# Designing a minibinder for a ubiquitin-like domain-containing protein

The target is a ubiquitin-like domain-containing protein from the Terrabacteria group.

Target sequence: MSATATPSKVRLFLEDHTGNKRREARVAAEAPVRELVPAVITALGLPTTDPRGRPQHYHLAYENRQLQMEETLEAAGVVEGATLTVVPEMTAG

Starting binder: MKHEERKEEKIYELRRMMARSIFNRAKNILDLDDSPEDYLKIFKNMLEQFSKMSLEDLKEYFEYFAKLSKKYKEDLKEARELFEEIFKSQ

Modelled complex:
């Protein structure tokens, strides 16, 4: 198993919900989404707190669907050149 | 405490430790191909944001990351000792 775990990076575009921030990144395809969220927040310089001063939570979206935190990008079908959108979670319905 | 500024020094150290943890973990997952100057700007911006947060808010921010990744949870364990020292001296 570990002998076949050659790091396979996938070139992706990371963008925020507004479309104002967009970065190209190479990401290990086996990385789970929950590990990516902090890194993408940091890389895009996204707000750390919501208007009430609490930590702003985010999720990743791919092709208009929210990715599950336990998914890997590989399991989600994310391919070379894909765009992942970082979406702030809303507190009010 | 030996320095009258020991509280501020520990707060700065805590912020720096947390920023370094976040950058180290991000660099292991994302390759941005940034120059050293660009990484420094990101690091300085994070420290600036942390300086505007109360210590309670900073702890909650890092706990959010720790819920997402056990790697940050381990880093938070190290930072917890500094949190306790700072709150103990209050």
């Amino acid at each position: 198993m570990s002998a076949t775990a050659t790091p396979s990076k996938v070139r992706l575009f990371l963008e925020d919900h507004t479309g104002n921030k967009r970065r190209e990144a190479r990401v290990a395809a086996e990385a789970p989404v929950r590990e990516l969220v902090p890194a993408v927040i940091t890389a895009l310089g996204l707000p750390t707190t919501d208007p009430r001063g609490r930590p702003q939570h985010y999720h990743l979206a791919y092709e208009n669907r929210q990715l599950q935190m336990e998914e890997t990008l590989e399991a989600a079908g994310v391919v070379e050149g894909a765009t992942l959108t970082v979406v702030p979670e809303m507190t009010a319905g | 405490m030996k320095h009258e500024e020991r509280k501020e020094e520990k707060i700065y150290e805590l912020r720096r430790m947390m920023a370094r943890s976040i950058f180290n973990r991000a660099k292991n997952i994302l390759d941005l191909d940034d120059s050293p100057e660009d990484y420094l700007k990101i690091f300085k911006n994070m420290l600036e944001q942390f300086s505007k947060m109360s210590l309670e808010d900073l702890k909650e921010y890092f706990e959010y990351f720790a819920k997402l990744s056990k790697k940050y949870k381990e880093d938070l364990k190290e930072a917890r000792e500094l949190f306790e020292e700072i709150f103990k001296s209050q």

All structures and binding effects here are computed predictions, and none has been measured.

## Along the target's helix

Leu68, in the binder's third helix, packs against target Arg34, Val37, Pro38 and Met69, and hydrogen-bonds to Arg34 through its backbone. If we make p.Leu68Met, do we lose predicted affinity?

Yes, it falls sharply, so the starting design remains the parent, the best design so far on which each candidate is built. Methionine misses target Met69, and binder Phe65 leaves target Ile41, suggesting a poorer fit in these surroundings.

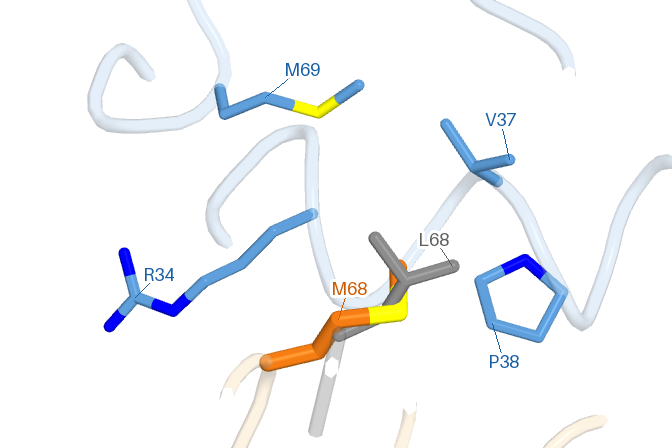
p.Leu68Met beside target Arg34, Val37, Pro38 and Met69, with the old side chain gray, the new one orange and target residues blue. Throughout, dashed lines are the polar contacts of just the one model drawn; only those that persist from model to model count as bonds in the text.

Met46, in the binder's second helix, rests on target Thr42. Could you tell me whether p.Met46Leu improves predicted affinity?

Yes, it improves, and this candidate becomes the parent. Leucine only grazes Thr42, while binder Tyr72 gains a hydrogen bond to the backbone of target Ala39. Other contacts disappear, so the cause is unclear.

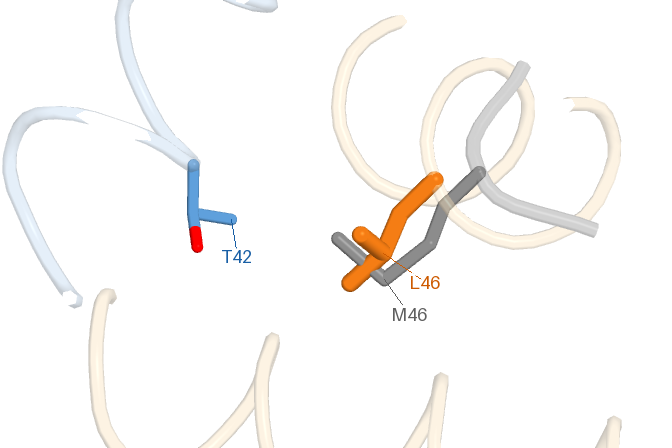
p.Met46Leu beside target Thr42.

Binder loop residue Asp31 pairs backbones with target Arg26, Asp38 has no steady partner, and Tyr64 touches target His57 and bonds to the backbone of target Tyr58. Does predicted binding go up, down or stay flat with p.Asp31Ser, p.Asp38Tyr and p.Tyr64Phe?

Down, by a lot. Ser31 bonds to target Lys9 and Tyr38 reaches target Arg23 and Ala43, but Phe64 lacks the hydroxyl for the Tyr58 bond. Lost packing on the target's helix may also contribute.

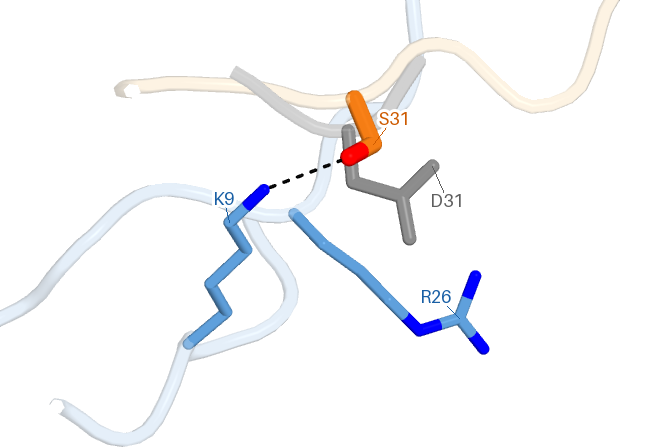
p.Asp31Ser beside target Lys9 and Arg26.

Binder Leu68 covers target Val37, Pro38 and Met69, Ser69 touches target Glu35, and Tyr72 meets target Pro38 and Ala39. What is the expected binding consequence of p.Leu68Met, p.Ser69Met and p.Tyr72Lys?

Decline. Both methionines touch target Pro38, but Lys72 finds no steady partner. Losing the aromatic ring against that proline is one plausible cost.

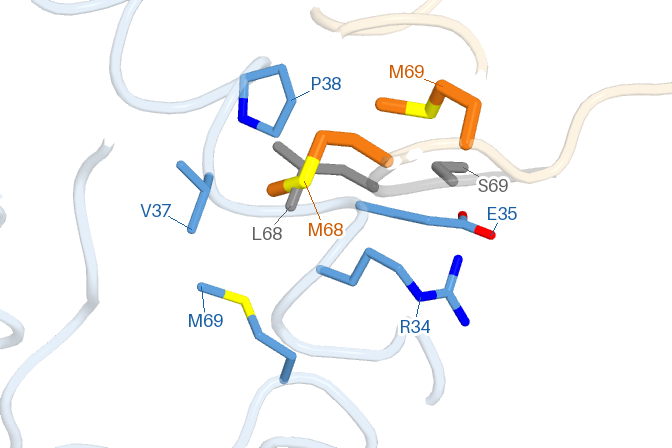
p.Leu68Met and p.Ser69Met beside target Arg34, Glu35, Val37, Pro38 and Met69.

Binder Ile29, in the first helix, packs on target Ala39, Lys71 forms a salt bridge with target Glu35, and Tyr72 again covers Pro38. Are p.Ile29Val, p.Lys71Ile and p.Tyr72Lys together predicted to be affinity-enhancing, affinity-reducing or neutral?

Affinity-reducing. Val29 shifts to target Ala28 and Leu36, while positions 71 and 72 both disengage, probably loosening the fourth helix's hold.

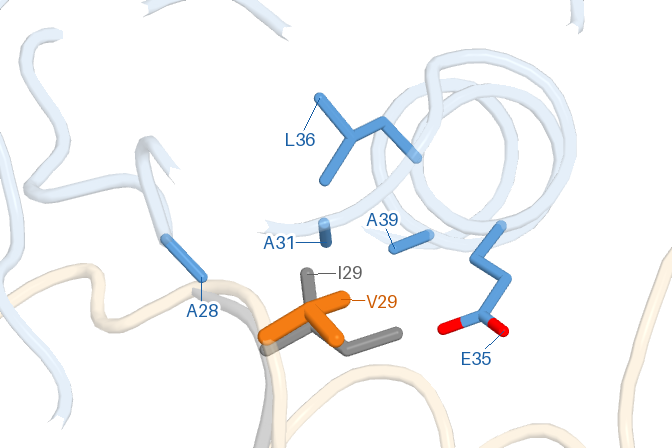
p.Ile29Val beside target Ala28, Glu35, Leu36 and Ala39.

Ser69 lies in a binder loop against target Glu35. If we make p.Ser69Met alone, do we lose modelled affinity?

Yes, it falls. Methionine adds target Pro38, but contacts with target Ile41, Thr42 and Tyr58 vanish elsewhere. The longer side chain may nudge its neighbours out of place.

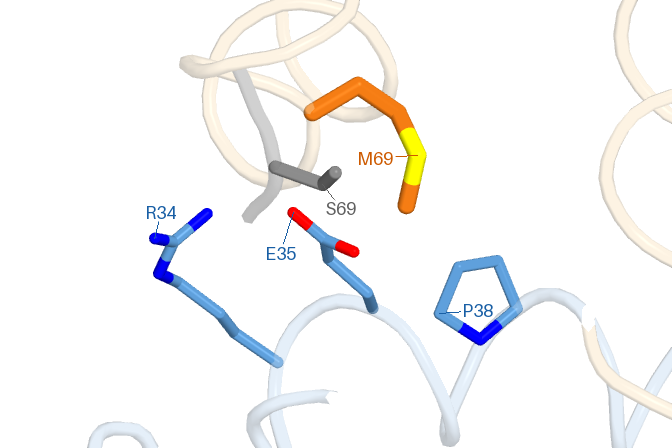
p.Ser69Met beside target Arg34, Glu35 and Pro38.

## The strand and loop flanking the helix

Binder Asp33 brushes target Glu24, while Phe50 grazes target Thr48 and Met53 packs on target Thr49. Would you expect p.Asp33Lys, p.Phe50Leu and p.Met53Tyr to improve affinity?

No, predicted affinity drops steeply, although Lys33 forms a salt bridge with Glu24 and Tyr53 hydrogen-bonds to Thr48. Leu50 loses touch, and packing on target Ala25, Arg26 and Thr42 is lost elsewhere. Exposed polar bonds, which compete with water, may be poor compensation.

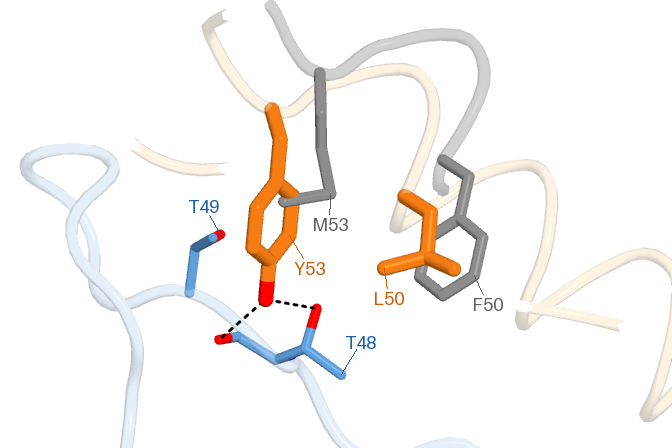
p.Met53Tyr and p.Phe50Leu beside target Thr48 and Thr49.

Binder loop residue Leu32 packs on target Ala25 and Ala43, Phe50 skims Thr48, and Phe65 covers target Pro38 and Ile41. Up, down or flat: how do p.Leu32Ser, p.Phe50Arg and p.Phe65Leu affect computed binding?

Far down, with no reliable bound arrangement to inspect. Two hydrophobic side chains become polar and a third shrinks, which could undermine either the interface or the binder's fold.

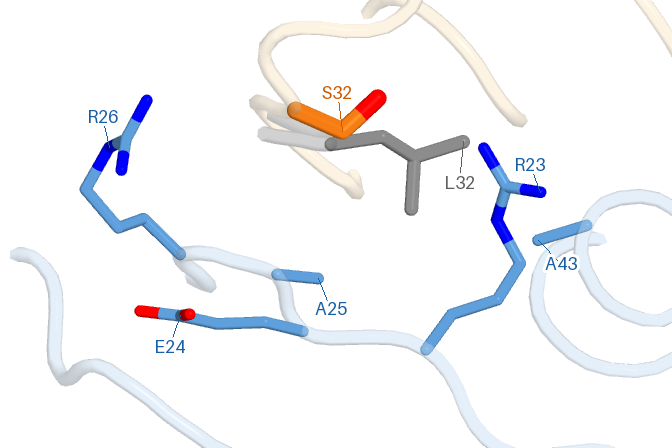
p.Leu32Ser beside target Arg23, Ala25 and Ala43.

Ile22, in the binder's first helix, packs on target Thr42. What verdict describes the predicted effect of p.Ile22Leu on binding?

Decline. Leucine only brushes target Pro38 and Thr42, and binder Lys71 and Tyr72 lose their bonds to target Glu35 and Ala39. Moving the side chain's branch point may alter how the binder's helices sit together.

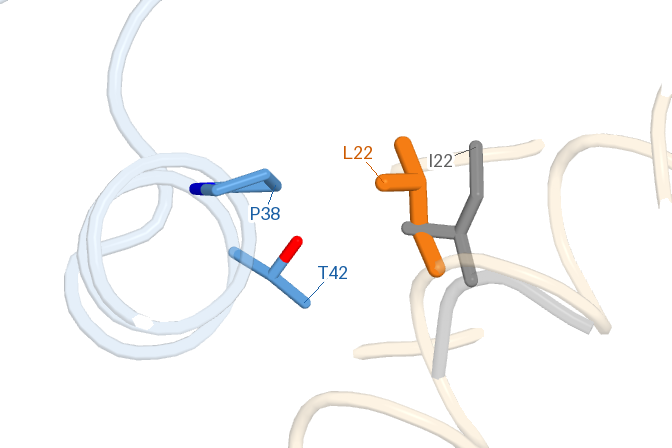
p.Ile22Leu beside target Pro38 and Thr42.

Binder Ala26 faces target Ala39 and Thr42, Leu32 touches Ala25 and Ala43, and Tyr72 lies on Pro38. Would you classify the predicted effect of p.Ala26Val, p.Leu32Tyr and p.Tyr72Lys as enhancing, reducing or neutral?

Strongly affinity-reducing. Val26 and Tyr32 keep the old partners, with Tyr32 adding target Arg23, but Lys72 disengages and binder Leu30 leaves target Val40. Extra bulk may be crowding the central packing.

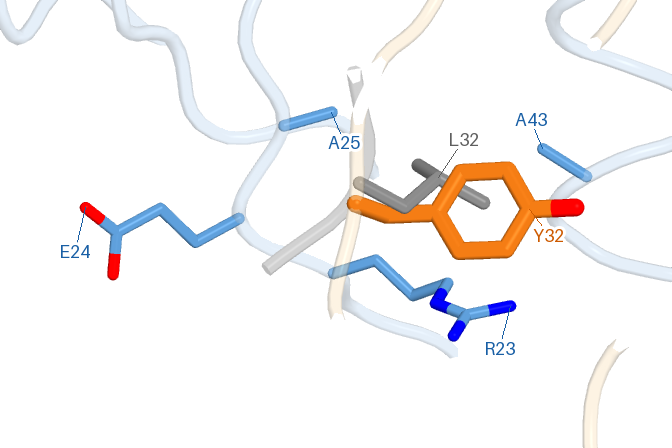
p.Leu32Tyr beside target Arg23, Glu24, Ala25 and Ala43.

## The hydrophobic patch and its edges

Binder Asp33 and Asn45 lightly touch target Glu24 and Gly45, respectively, while Leu68 covers target Val37, Pro38 and Met69. If we make p.Asp33His, p.Asn45Leu and p.Leu68Trp, do we lose predicted affinity?

Yes, a great deal. His33 bonds to target Arg26 and Leu45 packs on Gly45, but Trp68 contacts only target Arg34. Its indole ring is probably too large for the site leucine occupied.

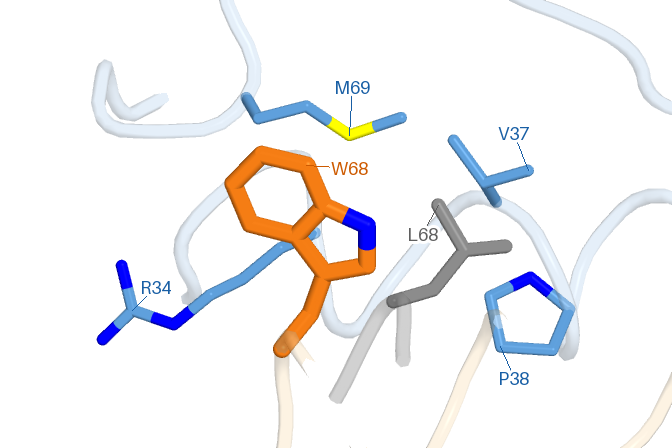
p.Leu68Trp beside target Arg34, Val37, Pro38 and Met69.

In the binder's third helix, Glu60 touches target Pro55, Tyr64 meets His57 and Tyr58, and Phe65 covers Pro38 and Ile41. Can you tell me whether p.Glu60Tyr, p.Tyr64Asn and p.Phe65Val improve modelled affinity?

No, it is about steady, and the parent stays. Tyr60 keeps Pro55, Asn64 makes only glancing contact and Val65 has no steady partner. Neither original ring appears indispensable, although the substitutions might offset one another.

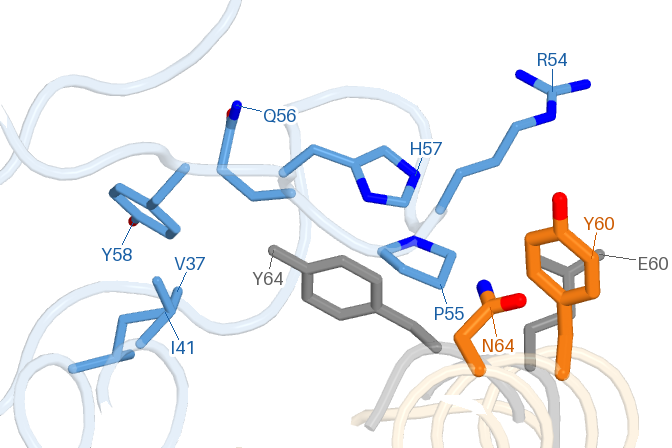
p.Tyr64Asn and p.Glu60Tyr beside target Pro55, His57 and Tyr58.

Ile42, in the binder's second helix, packs on target Thr42 and Ala43. Does p.Ile42Met send predicted binding up, down or leave it flat?

Down. Methionine keeps both partners, but binder Ile29 and Tyr72 lose contact with target Ala39. The more rigid isoleucine may brace this region better.

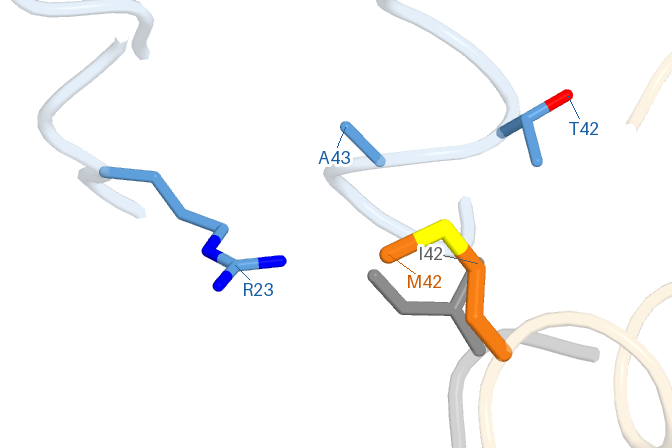
p.Ile42Met beside target Arg23, Thr42 and Ala43.

Binder Asp31 packs and pairs backbones with target Arg26, Asp38 lacks a steady partner, and Glu60 touches target Pro55. What is the computed binding consequence of p.Asp31Gly, p.Asp38Lys and p.Glu60Asp?

Improvement, and all three pass into the new parent. Gly31 only brushes Arg26, but binder Leu30 now pairs with that backbone, and Leu32 moves to target Arg23. Lys38 has no steady contact and Asp60 keeps Pro55. Glycine may let the loop settle against the strand, though its effect is not isolated.

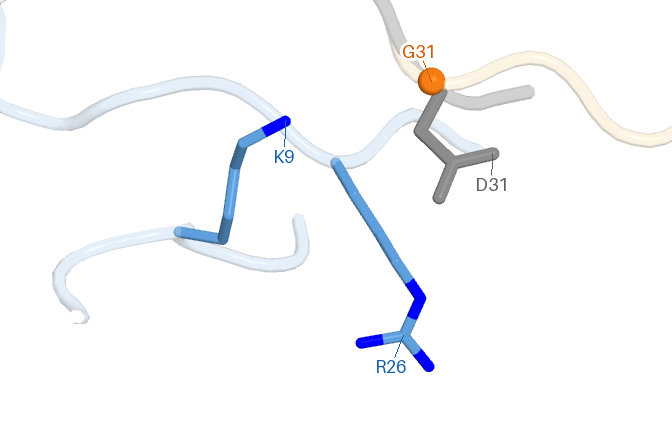
p.Asp31Gly beside target Lys9 and Arg26.

Binder Asp33 and Lys67 have no steady partners, and Leu68 now packs on target Arg34, Val37 and Pro38. Are p.Asp33Asn, p.Lys67Ser and p.Leu68Met predicted to enhance affinity, reduce it or be neutral?

Neutral, so the parent stays. Asn33 and Ser67 remain unengaged, while Met68 adds target Met69 and a backbone bond to Arg34. Given its earlier cost, methionine's effect seems to depend on the surrounding sequence.

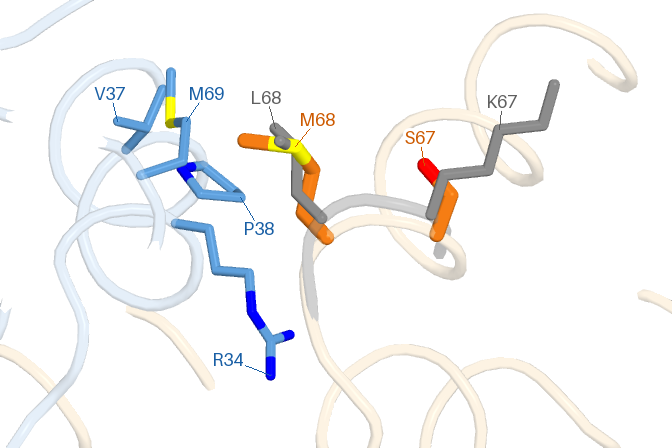
p.Leu68Met and p.Lys67Ser beside target Arg34, Val37, Pro38 and Met69.

## From the Thr48 loop across to the strands

Binder Leu32 touches target Arg23, Gln49 hydrogen-bonds to target Leu46 and Thr48, and Tyr61 packs on Thr48. If we make p.Leu32Gln, p.Gln49Tyr and p.Tyr61Ser, does predicted affinity suffer?

Yes, severely, and no dependable complex emerges. Tyrosine cannot reproduce the glutamine amide's bonding pattern, and two large packing groups are replaced, so both flanks may weaken at once.

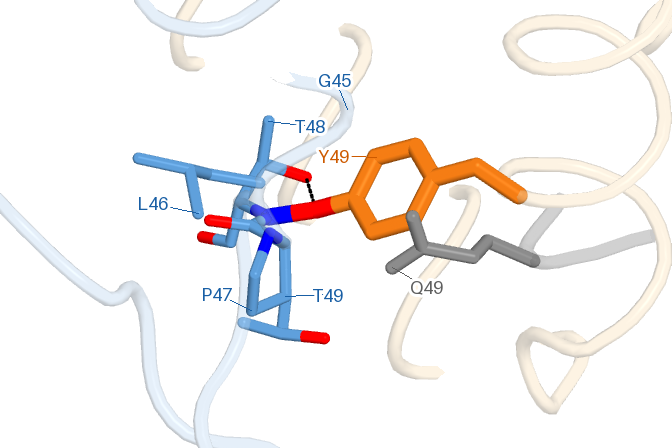
p.Gln49Tyr beside target Leu46, Pro47 and Thr48.

Met17, in the binder's first helix, has no steady partner, Phe65 covers target Pro38 and Ile41, and Leu68 touches target Arg34, Val37 and Pro38. Could you say whether p.Met17Ala, p.Phe65Val and p.Leu68Met improve predicted affinity?

Yes, it improves, making this candidate the parent. Ala17 stays unengaged, Val65 keeps only Pro38, and Met68 adds a backbone bond to Arg34. Valine may make room for methionine, but some contacts with target Thr42 and Tyr58 are lost, and no single substitution can take the credit.

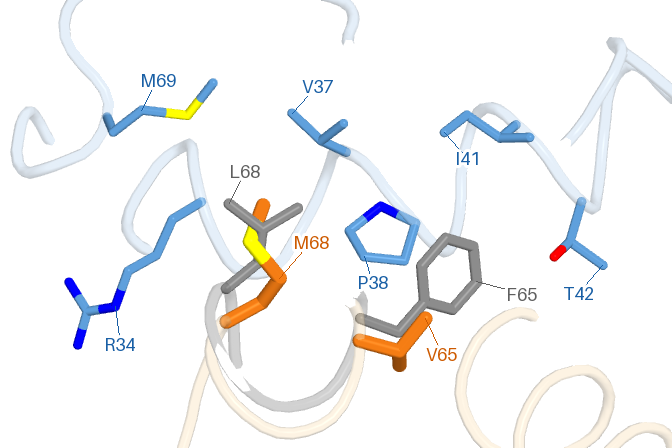
p.Leu68Met and p.Phe65Val beside target Arg34, Val37, Pro38 and Ile41.

Binder Ile29 packs on target Glu35 and Ala39. Is modelled binding up, down or flat with p.Ile29Leu?

Flat, and the parent stays. Leucine keeps both partners, suggesting that either isomer fits.

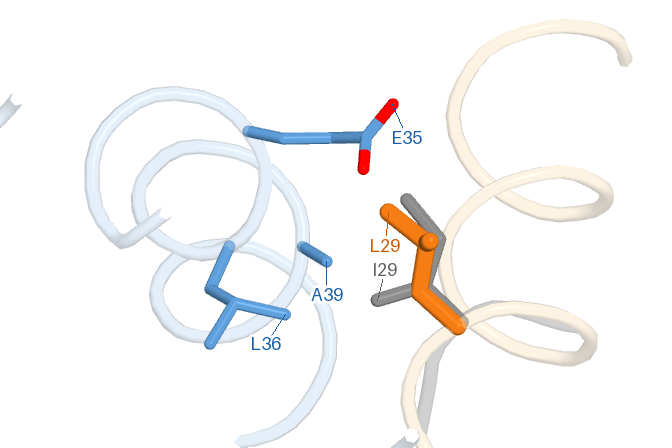
p.Ile29Leu beside target Glu35, Leu36 and Ala39.

Next to that same Ile29, binder Leu30 nestles among target Leu14, Ala25, Ala39 and Val40 and pairs with Arg26, while Tyr61 touches target Thr48 and Pro55. What verdict describes predicted binding after p.Ile29Val, p.Leu30Phe and p.Tyr61Met?

Collapse. No trustworthy pose is found. Phenylalanine may overfill the pocket between the target's strands and helix, though the other two substitutions could contribute.

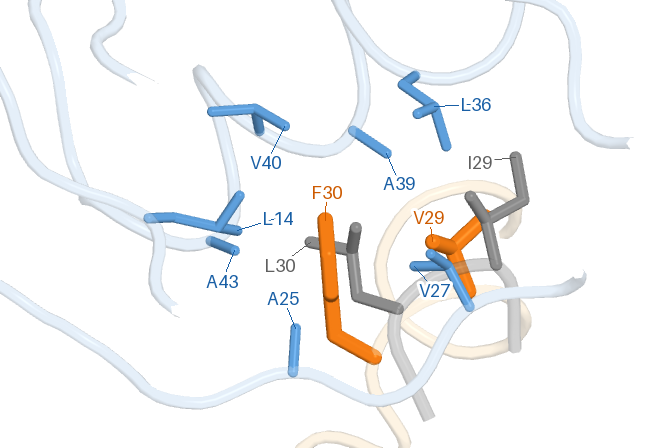
p.Leu30Phe and p.Ile29Val beside target Leu14, Ala25, Ala39 and Val40.

## What this target wants from a binder

The best design carries p.Met17Ala, p.Asp31Gly, p.Asp38Lys, p.Met46Leu, p.Glu60Asp, p.Phe65Val and p.Leu68Met. It is predicted to bind far better than the starting design, with a confidently modelled interface.

Final binder: MKHEERKEEKIYELRRAMARSIFNRAKNILGLDDSPEKYLKIFKNLLEQFSKMSLEDLKDYFEYVAKMSKKYKEDLKEARELFEEIFKSQ

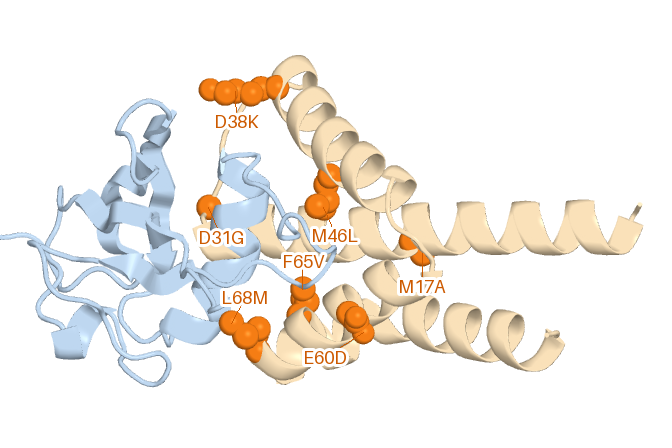
The final complex, with the target pale blue, the binder pale orange and side chains that differ from the start shown as orange spheres.

The predictions favor closely fitted aliphatic side chains along the target's helix: binder Leu30 in the pocket by target Leu14 and Val40, Ala26 and Ile42 against Thr42, and isoleucine or leucine at 29. Binder Ile22 is worth retaining, as is leucine at 46. Around target Val37 and Pro38, they favor binder Met68 accompanied by Val65 and Ala17, with a small Ser69 and an aromatic Tyr72. Binder Lys71 supplies a charge opposite target Glu35.

On the strand side, the favored design pairs binder Leu30 and Gly31 with the backbone of target Arg26, and sets Leu32 and an acidic Asp34 against target Arg23. Binder Lys38 lies near that same positive charge and may be only a passenger. On the other flank, binder Gln49 provides an amide for the Thr48 loop, with Tyr61 packing alongside.

The predictions disfavor methionine at binder positions 42 and 69. They also caution against large rings at 30 and 68, replacing Leu32, Gln49 or Tyr61, and lysine at 72, although these appear only in combinations. Extra contacts at the edge are not enough to raise predicted affinity when the packing along the target's helix slips.